# Fitting a minibinder to a bacterial selenoprotein

Let's begin with the surface that the binder covered. On our target, a bacterial selenoprotein, helical residues met a pair of strands to form a largely hydrophobic patch. A loop contributed a tryptophan, acidic side chains flanked the patch, and one strand offered its backbone for hydrogen bonding.

Here is the target sequence, which may be a single domain of the protein: MKQCSLNDFMEELKPWLDKSHIRSAELSGGDQLTIYFLDGMKNVYQIDDCNEKQIREVVSDLKKKGITVQE

And here is the 84-residue minibinder we started from: GSIVTLDFYVVFEDGTTYPASVTFDEDDKNNVRFVTIDVIRNGKPETVKAMVNIEKVGDRYVVTGARFADEDGNIITAKAFLLN

Predicted structure:
């Protein structure tokens, strides 16, 4: 079972992955995930090795944490 | 693409300062990097995880933001200052 690099990114982001740090997320064009932090910083991550199912699972996990994801 | 290394210092709440560096490919469109820093906190060696944001300003790269946590995921208050 192939794990994509977005999962690694989310694991490294884990200490900050909640509503007390993140305002919202944006999935652009199906291949770019942007994390907008409450303090105005943003992380832009290019997705190049994940299928749509894997990406949807990450989006679902973000929503479970109360983070709005714009598509 | 070209490989870039940025050197910076991390200053913790108690005033202690540690050097750090981040290396990245100029062609990489991601603006965030994760870096580990070995420090002494409360008399004990610890590893700090840093998430740093990088921007190009003119012909230079700068660290525009940084966040820090310990290996257990507890948030650490600190700041990063670019050396160059």

Every structure and binding outcome here came from computational prediction, and none was measured.

At the start, the binder's loop residues K29 to N31 lay along the target strand from K42 to Q46. Binder V32, F34 and M51 covered the helical part around target F9, E12 and L13, while binder R67, A69 and I75 gathered around target W16. Each variant was made from the best design so far, which I'll call the working design.

## 1. G1S/A69E

Binder G1 had no steady contact with the target, while A69, on the fifth strand, rested against target P15 and W16. The prediction was that G1S/A69E might well bind far less tightly than the working design.

No reliable bound arrangement emerged, so there were no new contacts to inspect. One possibility is that the glutamate was repelled by nearby target E12.

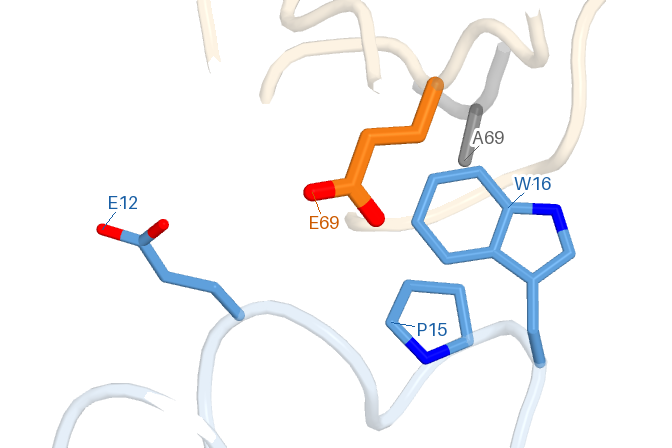
A69E is shown with the old side chain in gray, the new one in orange, and target E12, P15 and W16 in blue. Only one of the repeated predictions is pictured each time, with dashes for its possible hydrogen bonds; the description keeps to bonds found in a majority of the models.

## 2. I3T/G43D

Binder I3 sat on the first strand and G43 in a loop, neither in lasting contact with the target. The predicted effect on binding was neutral.

The new residues made no steady contact either, which probably explains the indifference. A tie left the working design unchanged.

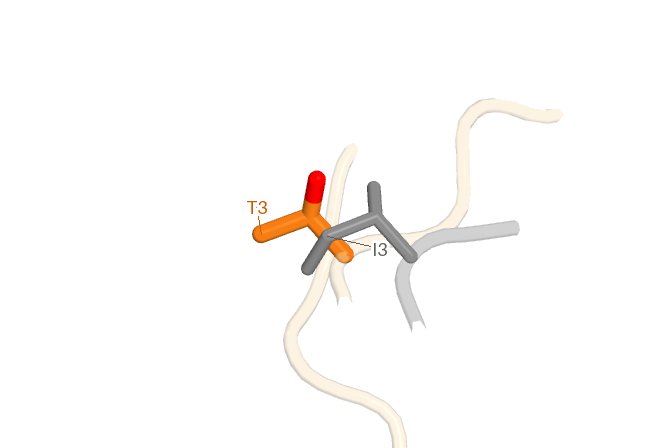
I3T is shown, with no target residue near enough to draw.

## 3. R67Y/I75Y

Binder R67, on the fifth strand, lay against target W16, F37 and M41 and formed a salt bridge with D39. Loop residue I75 touched target P15, W16 and H21. Introduce R67Y/I75Y, and what you got was no real shift in predicted binding.

Y67 kept the same neighbors and hydrogen-bonded to target D39, while Y75 held W16 and H21 but lost P15. Tyrosine, with a flat face and a polar tip, could apparently do both of the arginine's jobs.

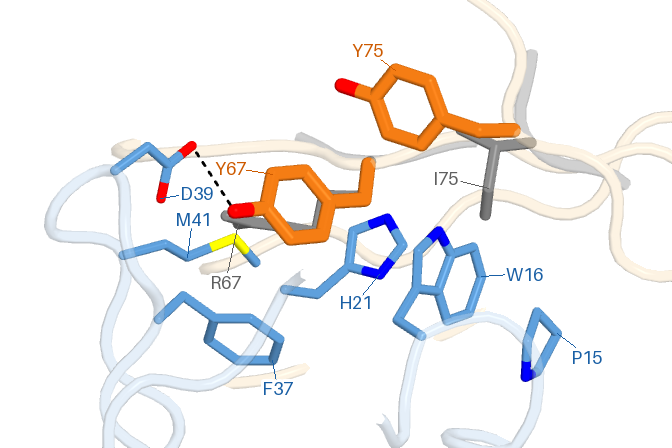
R67Y and I75Y appear among target P15, W16, H21, F37, D39 and M41.

## 4. N31D/R67Y

Binder N31 hydrogen-bonded to the backbone of target K42 and V44, and R67 again began paired with target D39. Set against the working design, N31D/R67Y came out as a tie in computed binding.

D31 kept its bonding to target V44 but not K42, and Y67 behaved as before. Binder K49 also reached target E12 and W16, perhaps offsetting that loss.

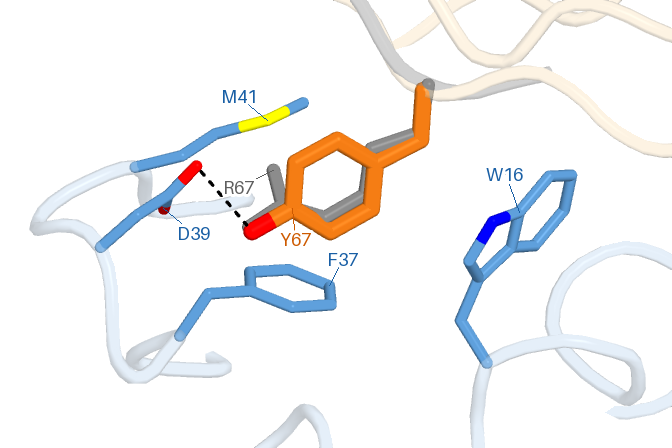
R67Y appears beside target W16, F37, D39 and M41.

## 5. R33K/V57E

Binder R33 and V57, on the third and fourth strands, had no stable partners on the target. As modelled, this variant might well bind about as tightly as the working design.

K33 and E57 found no partners either. Side chains alternate sides along a strand, so position 33 probably faced away while its neighbors met the target.

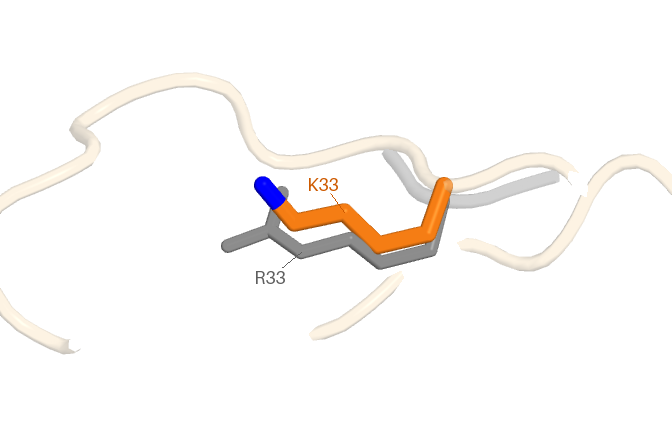
R33K is shown without any target residue in drawing range.

## 6. M51I/A66L

Binder M51, on the fourth strand, nestled against target L13, W16 and F37, whereas A66, on the fifth, made no steady contact. The computed effect was unfavorable for binding.

The binder could not be placed with confidence. Branched isoleucine may have fitted less well than flexible methionine, or the larger leucine may have disturbed the binder's own packing; this pair couldn't tell us which.

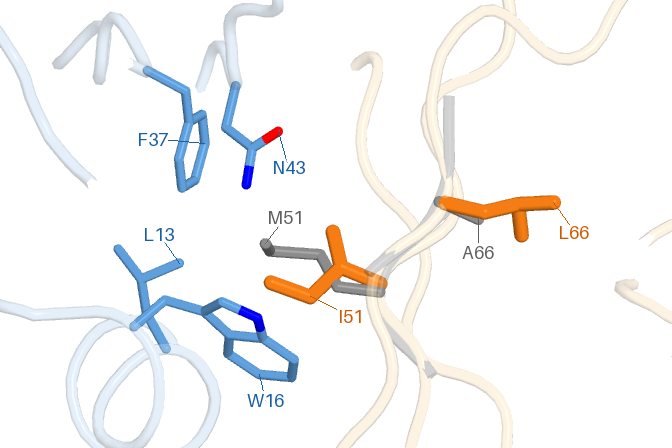
M51I and A66L are shown with target L13, W16, F37 and N43.

## 7. N30L/V32E

Binder N30 touched target Y45 and hydrogen-bonded to the backbone of Q46, while V32 sat against target F9 and N43. Introducing N30L/V32E brought a decline in predicted binding.

Again, no dependable complex emerged. Leucine's side chain cannot form hydrogen bonds, and glutamate would bring a charge up to target F9, so either might have been responsible.

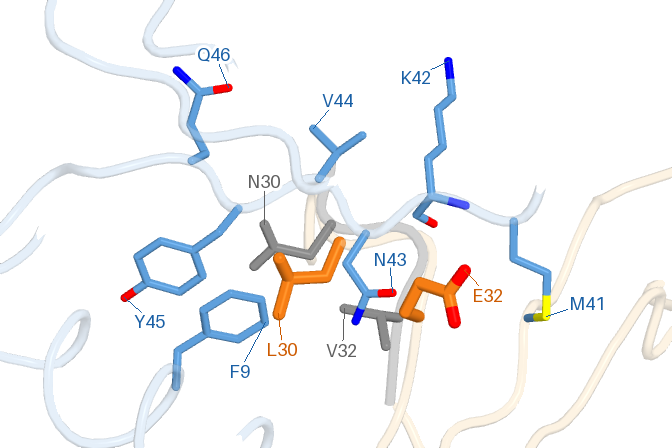
V32E and N30L appear with target F9 and the stretch from M41 to Q46.

## 8. F34D/R67Y

Binder F34, on the third strand, covered target F9, E12 and L13, and R67 spanned target W16, F37, D39 and M41. In predicted binding, the advantage went to the working design, by a wide margin.

The variant had no trustworthy placement. Since R67Y had been tolerated twice, suspicion fell on F34D, which would put a negative charge beside target E12 and its hydrophobic neighbors.

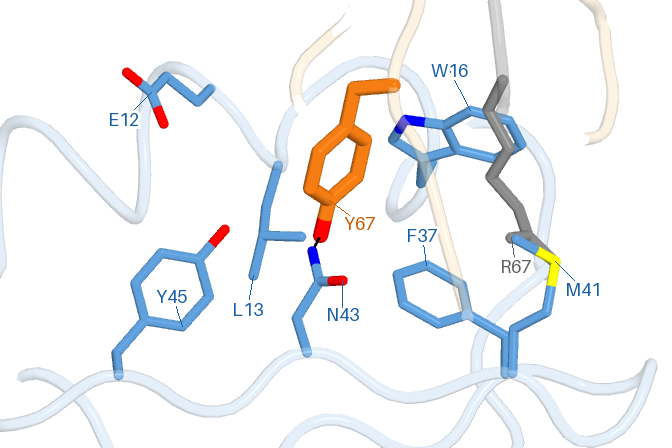
R67Y is shown in a view that includes target E12, L13, W16, F37 and M41.

## 9. V32P/A69V

Binder V32, on the third strand, touched target F9 and N43, and A69 touched target P15 and W16. The modelling suggested that V32P/A69V might well bind less tightly than the working design.

Both new residues kept those partners, but binder N31 lost its hold on target K42 and V44. Proline restricts the backbone, and I suspect it pulled its neighbor out of position, though A69V may have contributed.

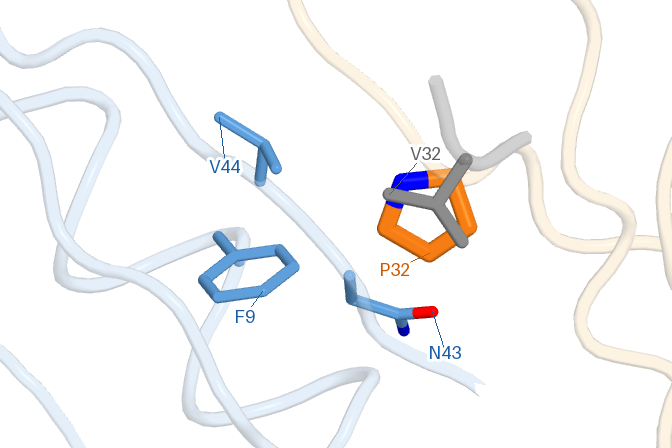
V32P appears next to target F9, N43 and V44.

## 10. M51V/A69R

Both binder residues bordered target W16, with M51 also reaching L13 and F37, and A69 reaching P15. The expected effect on binding was neutral.

V51 retained only target L13, while R69 kept P15 and W16 and added a salt bridge to E12 and a hydrogen bond to its backbone. Elsewhere, binder N30 gained packing on target Q46, F34 lost L13, and I75 lost H21. The new charge pair may have balanced the lost packing.

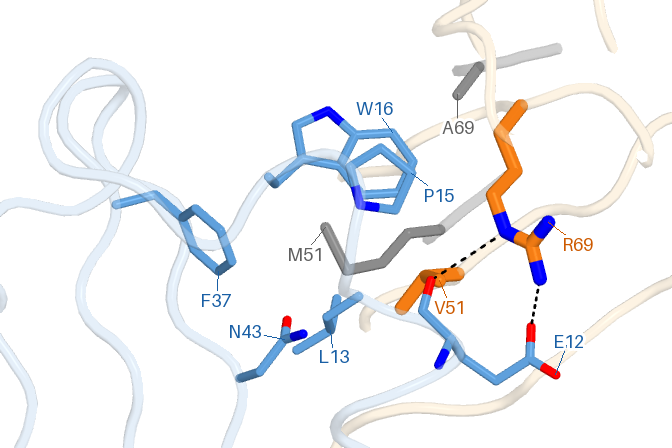
A69R and M51V are shown among target E12, L13, P15, W16, F37 and N43.

## 11. V32P/I75P

Binder V32 met target F9 and N43, and I75 met target P15, W16 and H21. Put proline at both positions, and what you got was weaker computed binding.

P32 kept only target N43, and P75 merely grazed W16 and H21, although binder M51 picked up target M41. Binder N31 again let go of the target strand, strengthening the case that proline at 32 disrupted it.

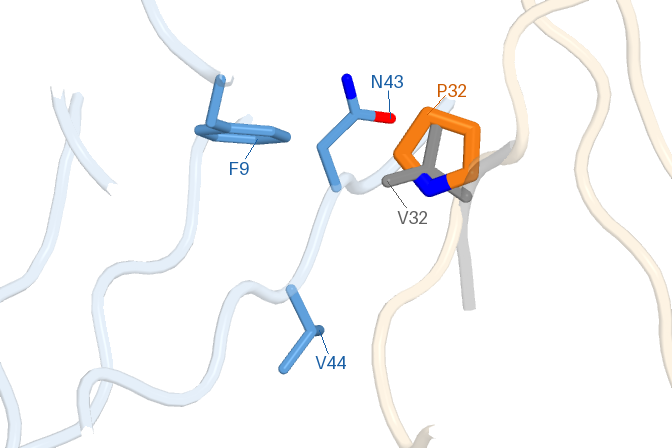
V32P is shown alongside target F9, N43 and V44.

## 12. F34Y/V62I

Binder F34 lay over target F9, E12 and L13, while V62, on the fifth strand, had no steady contact. Against the working design, the predicted binding advantage went to the variant, and it was large. F34Y/V62I became the working design.

Y34 touched only target E12, and I62 stayed off the interface. Binder V32 gained target Y45, while M51 lost F37 and R67 lost M41. Those contacts didn't readily explain the gain. A polar, uncharged tip may have suited the surroundings of E12, but V62I could have shared the credit.

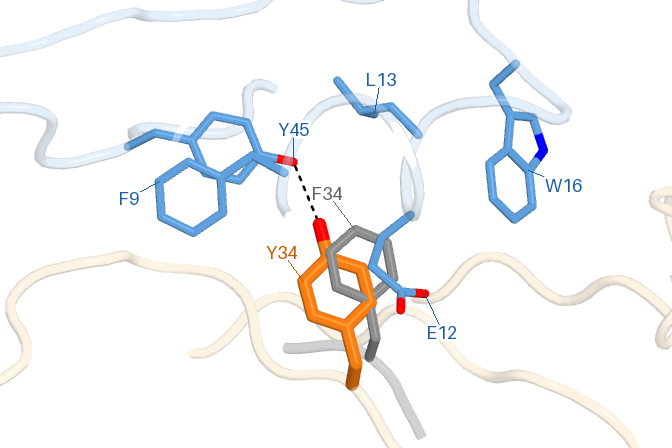
F34Y appears with target F9, E12, L13, W16 and Y45.

## 13. G65Y/F68Y

On the binder's fifth strand, G65 only brushed target M41, and F68 only brushed target W16. This variant, by prediction, might well bind far less tightly than the working design.

Y65 now pressed against M41, binder N53 lost its contact with that methionine, and Y68 remained marginal. The added side chain at 65 may have crowded the site, or the hydroxyl at 68 may have upset the binder's packing.

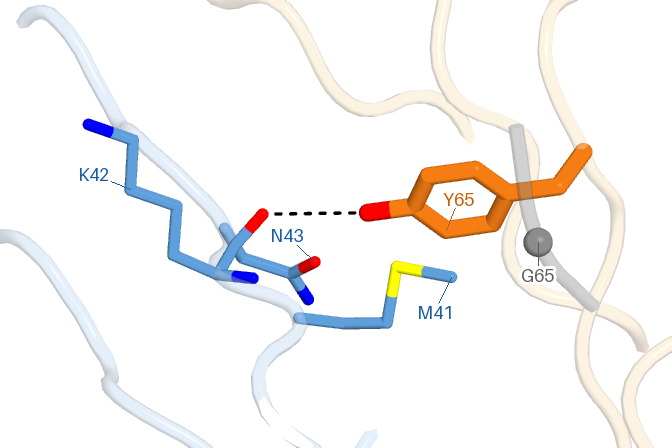
G65Y is shown beside target M41, K42 and N43.

## 14. T36E/L82Q

Binder T36, on the third strand, and L82, in a loop near the chain's end, made no persistent contact with the target. The predicted effect was favorable for binding, and both substitutions joined the working design.

Neither E36 nor Q82 touched the target steadily, so the contacts offered no explanation. An indirect effect on the binder's shape or surface charge was possible.

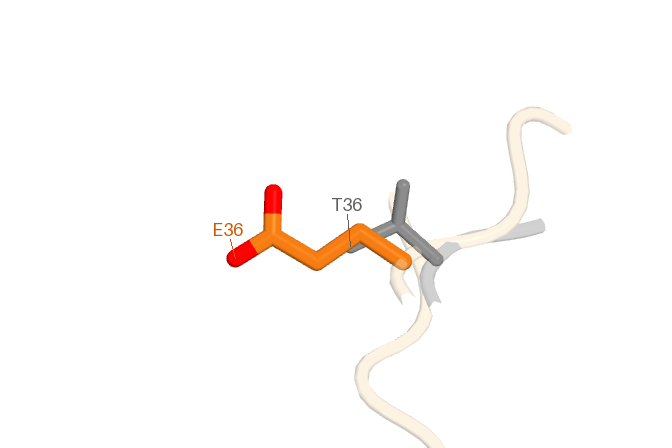
T36E is shown, with the target too distant to draw.

## 15. Y34R/I75W

In the working design, binder Y34 rested on target E12, and I75 on target W16 and H21. Introducing Y34R/I75W gave a steep decline in modelled binding.

Yet R34 formed a salt bridge with target E12, W75 added F37, and binder R67 regained M41. Added contacts were evidently no guarantee. Perhaps burying the arginine or accommodating the bulky tryptophan cost more than it returned.

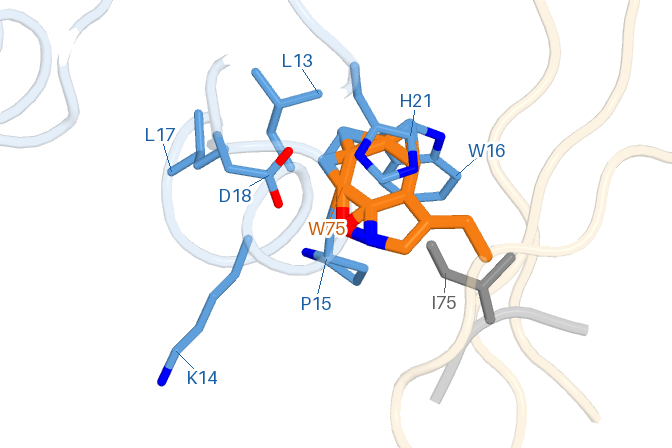
I75W appears with target L13 through D18, including W16, and with H21.

## 16. Y34F/F68I

This variant removed the hydroxyl from binder Y34, beside target E12, and replaced F68, which scarcely reached target W16. The comparison of predicted binding went heavily in favor of the working design.

F34 again covered target F9, E12 and L13, and I68 stayed peripheral. Binder V32 swapped target Y45 for F9, M51 swapped E12 for F37, K49 formed a salt bridge with E12, and K29 lost its packing on Q46. This partial return to the starting interface suggested that the hydroxyl mattered, although F68I clouded the test.

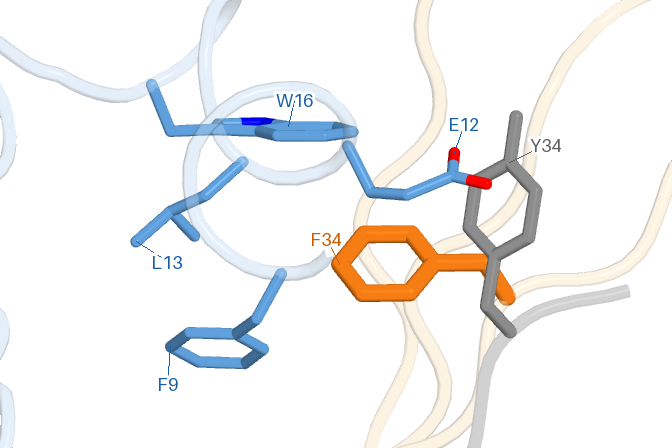
Y34F is shown against target F9, E12, L13 and W16.

## 17. K29M/G65S

Binder K29 lay against target Q46 and hydrogen-bonded to it through the backbone, while G65 hardly touched target M41. The computation indicated that K29M/G65S might well bind far less tightly than the working design.

M29 kept the packing without the hydrogen bond, S65 leaned on M41, and binder M51 lost target E12. Both replacements of G65 had now accompanied large losses, hinting that glycine was needed there, though neither was tested alone.

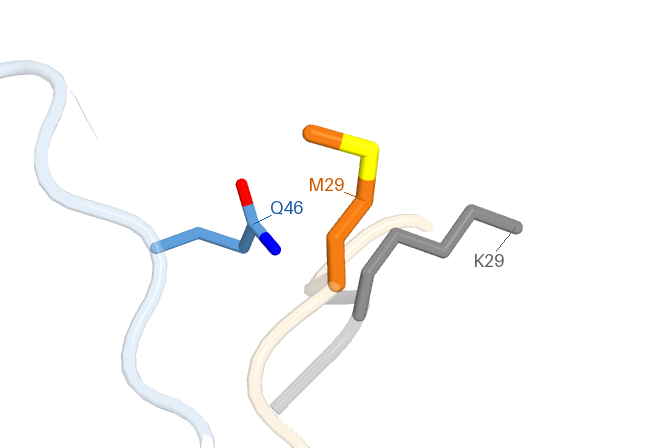
K29M appears next to target Q46.

## 18. N31H/I75P

Binder N31 hydrogen-bonded to the backbone of target K42 and V44 and touched N43, while I75 covered target W16 and H21. The computed effect was strongly unfavorable for binding.

H31 held only target V44, P75 held only H21, and binder N53 lost target M41. The binder had probably loosened its grip on both the strand and the tryptophan loop.

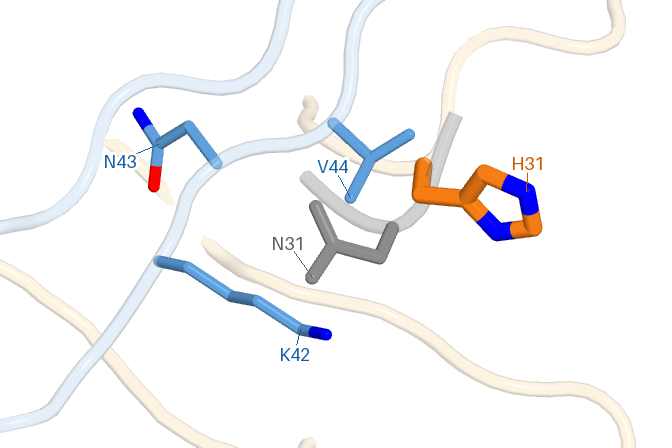
N31H is shown along target K42, N43 and V44.

## 19. Y34N/F68V

Binder Y34 sat against target E12, and F68 was at the fringe of target W16. Introduce Y34N/F68V, and what you got was essentially no shift in predicted binding, so the working design stood.

N34 touched and hydrogen-bonded to target E12, V68 remained marginal, and binder I75 regained target P15. Neither aromatic ring was indispensable in this combination, which suggested that uncharged polarity mattered more than size at position 34.

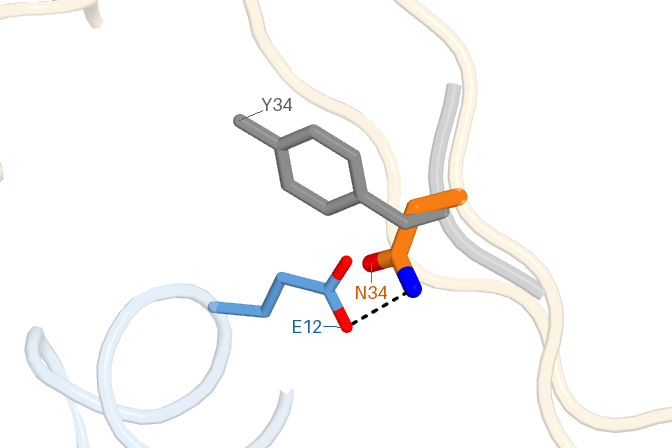
Y34N appears beside target E12.

## The resulting design and what the target favored

The best design overall came from variant 14 and carried F34Y/T36E/V62I/L82Q. It was predicted to bind far better than the starting design, with a confidently modelled interface.

Here is its sequence: GSIVTLDFYVVFEDGTTYPASVTFDEDDKNNVRYVEIDVIRNGKPETVKAMVNIEKVGDRYIVTGARFADEDGNIITAKAFQLN

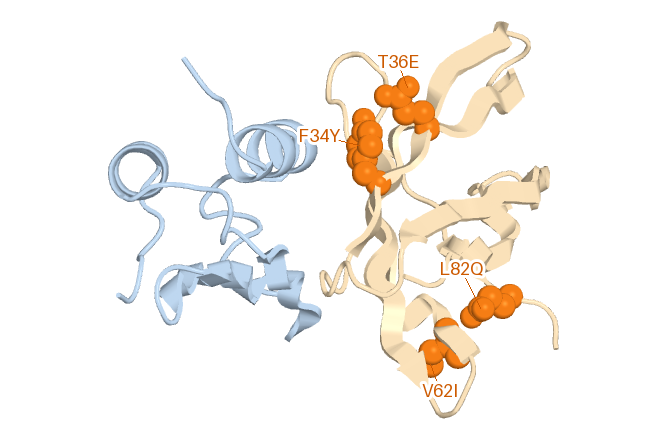
The whole final complex is shown with the target in pale blue, the binder in pale orange, and side chains that differ from the start as orange spheres.

So what should you take away? Substitutions always came in pairs, so my reading of any single position is an inference. Along the target strand, the predictions favored a polar binder loop, K29, N30 and N31, supported by N53 and able to hydrogen-bond to the target's backbone. Aspartate was tolerated at 31. Next door, they favored the small hydrophobic V32.

Around target W16, they favored nonpolar packing from binder M51, A69 and I75, with arginine or tyrosine at 67 to cover the aromatic residues and engage target D39. Beside target E12, they favored a polar, uncharged side chain at binder position 34, either tyrosine or asparagine.

The predictions argued against acids at binder positions 32, 34 and 69, proline at 32 or 75, replacing G65, and combining arginine at 34 with tryptophan at 75. Above all, they favored keeping the target's strand hydrogen-bonded and its tryptophan covered, with a neutral polar partner beside E12.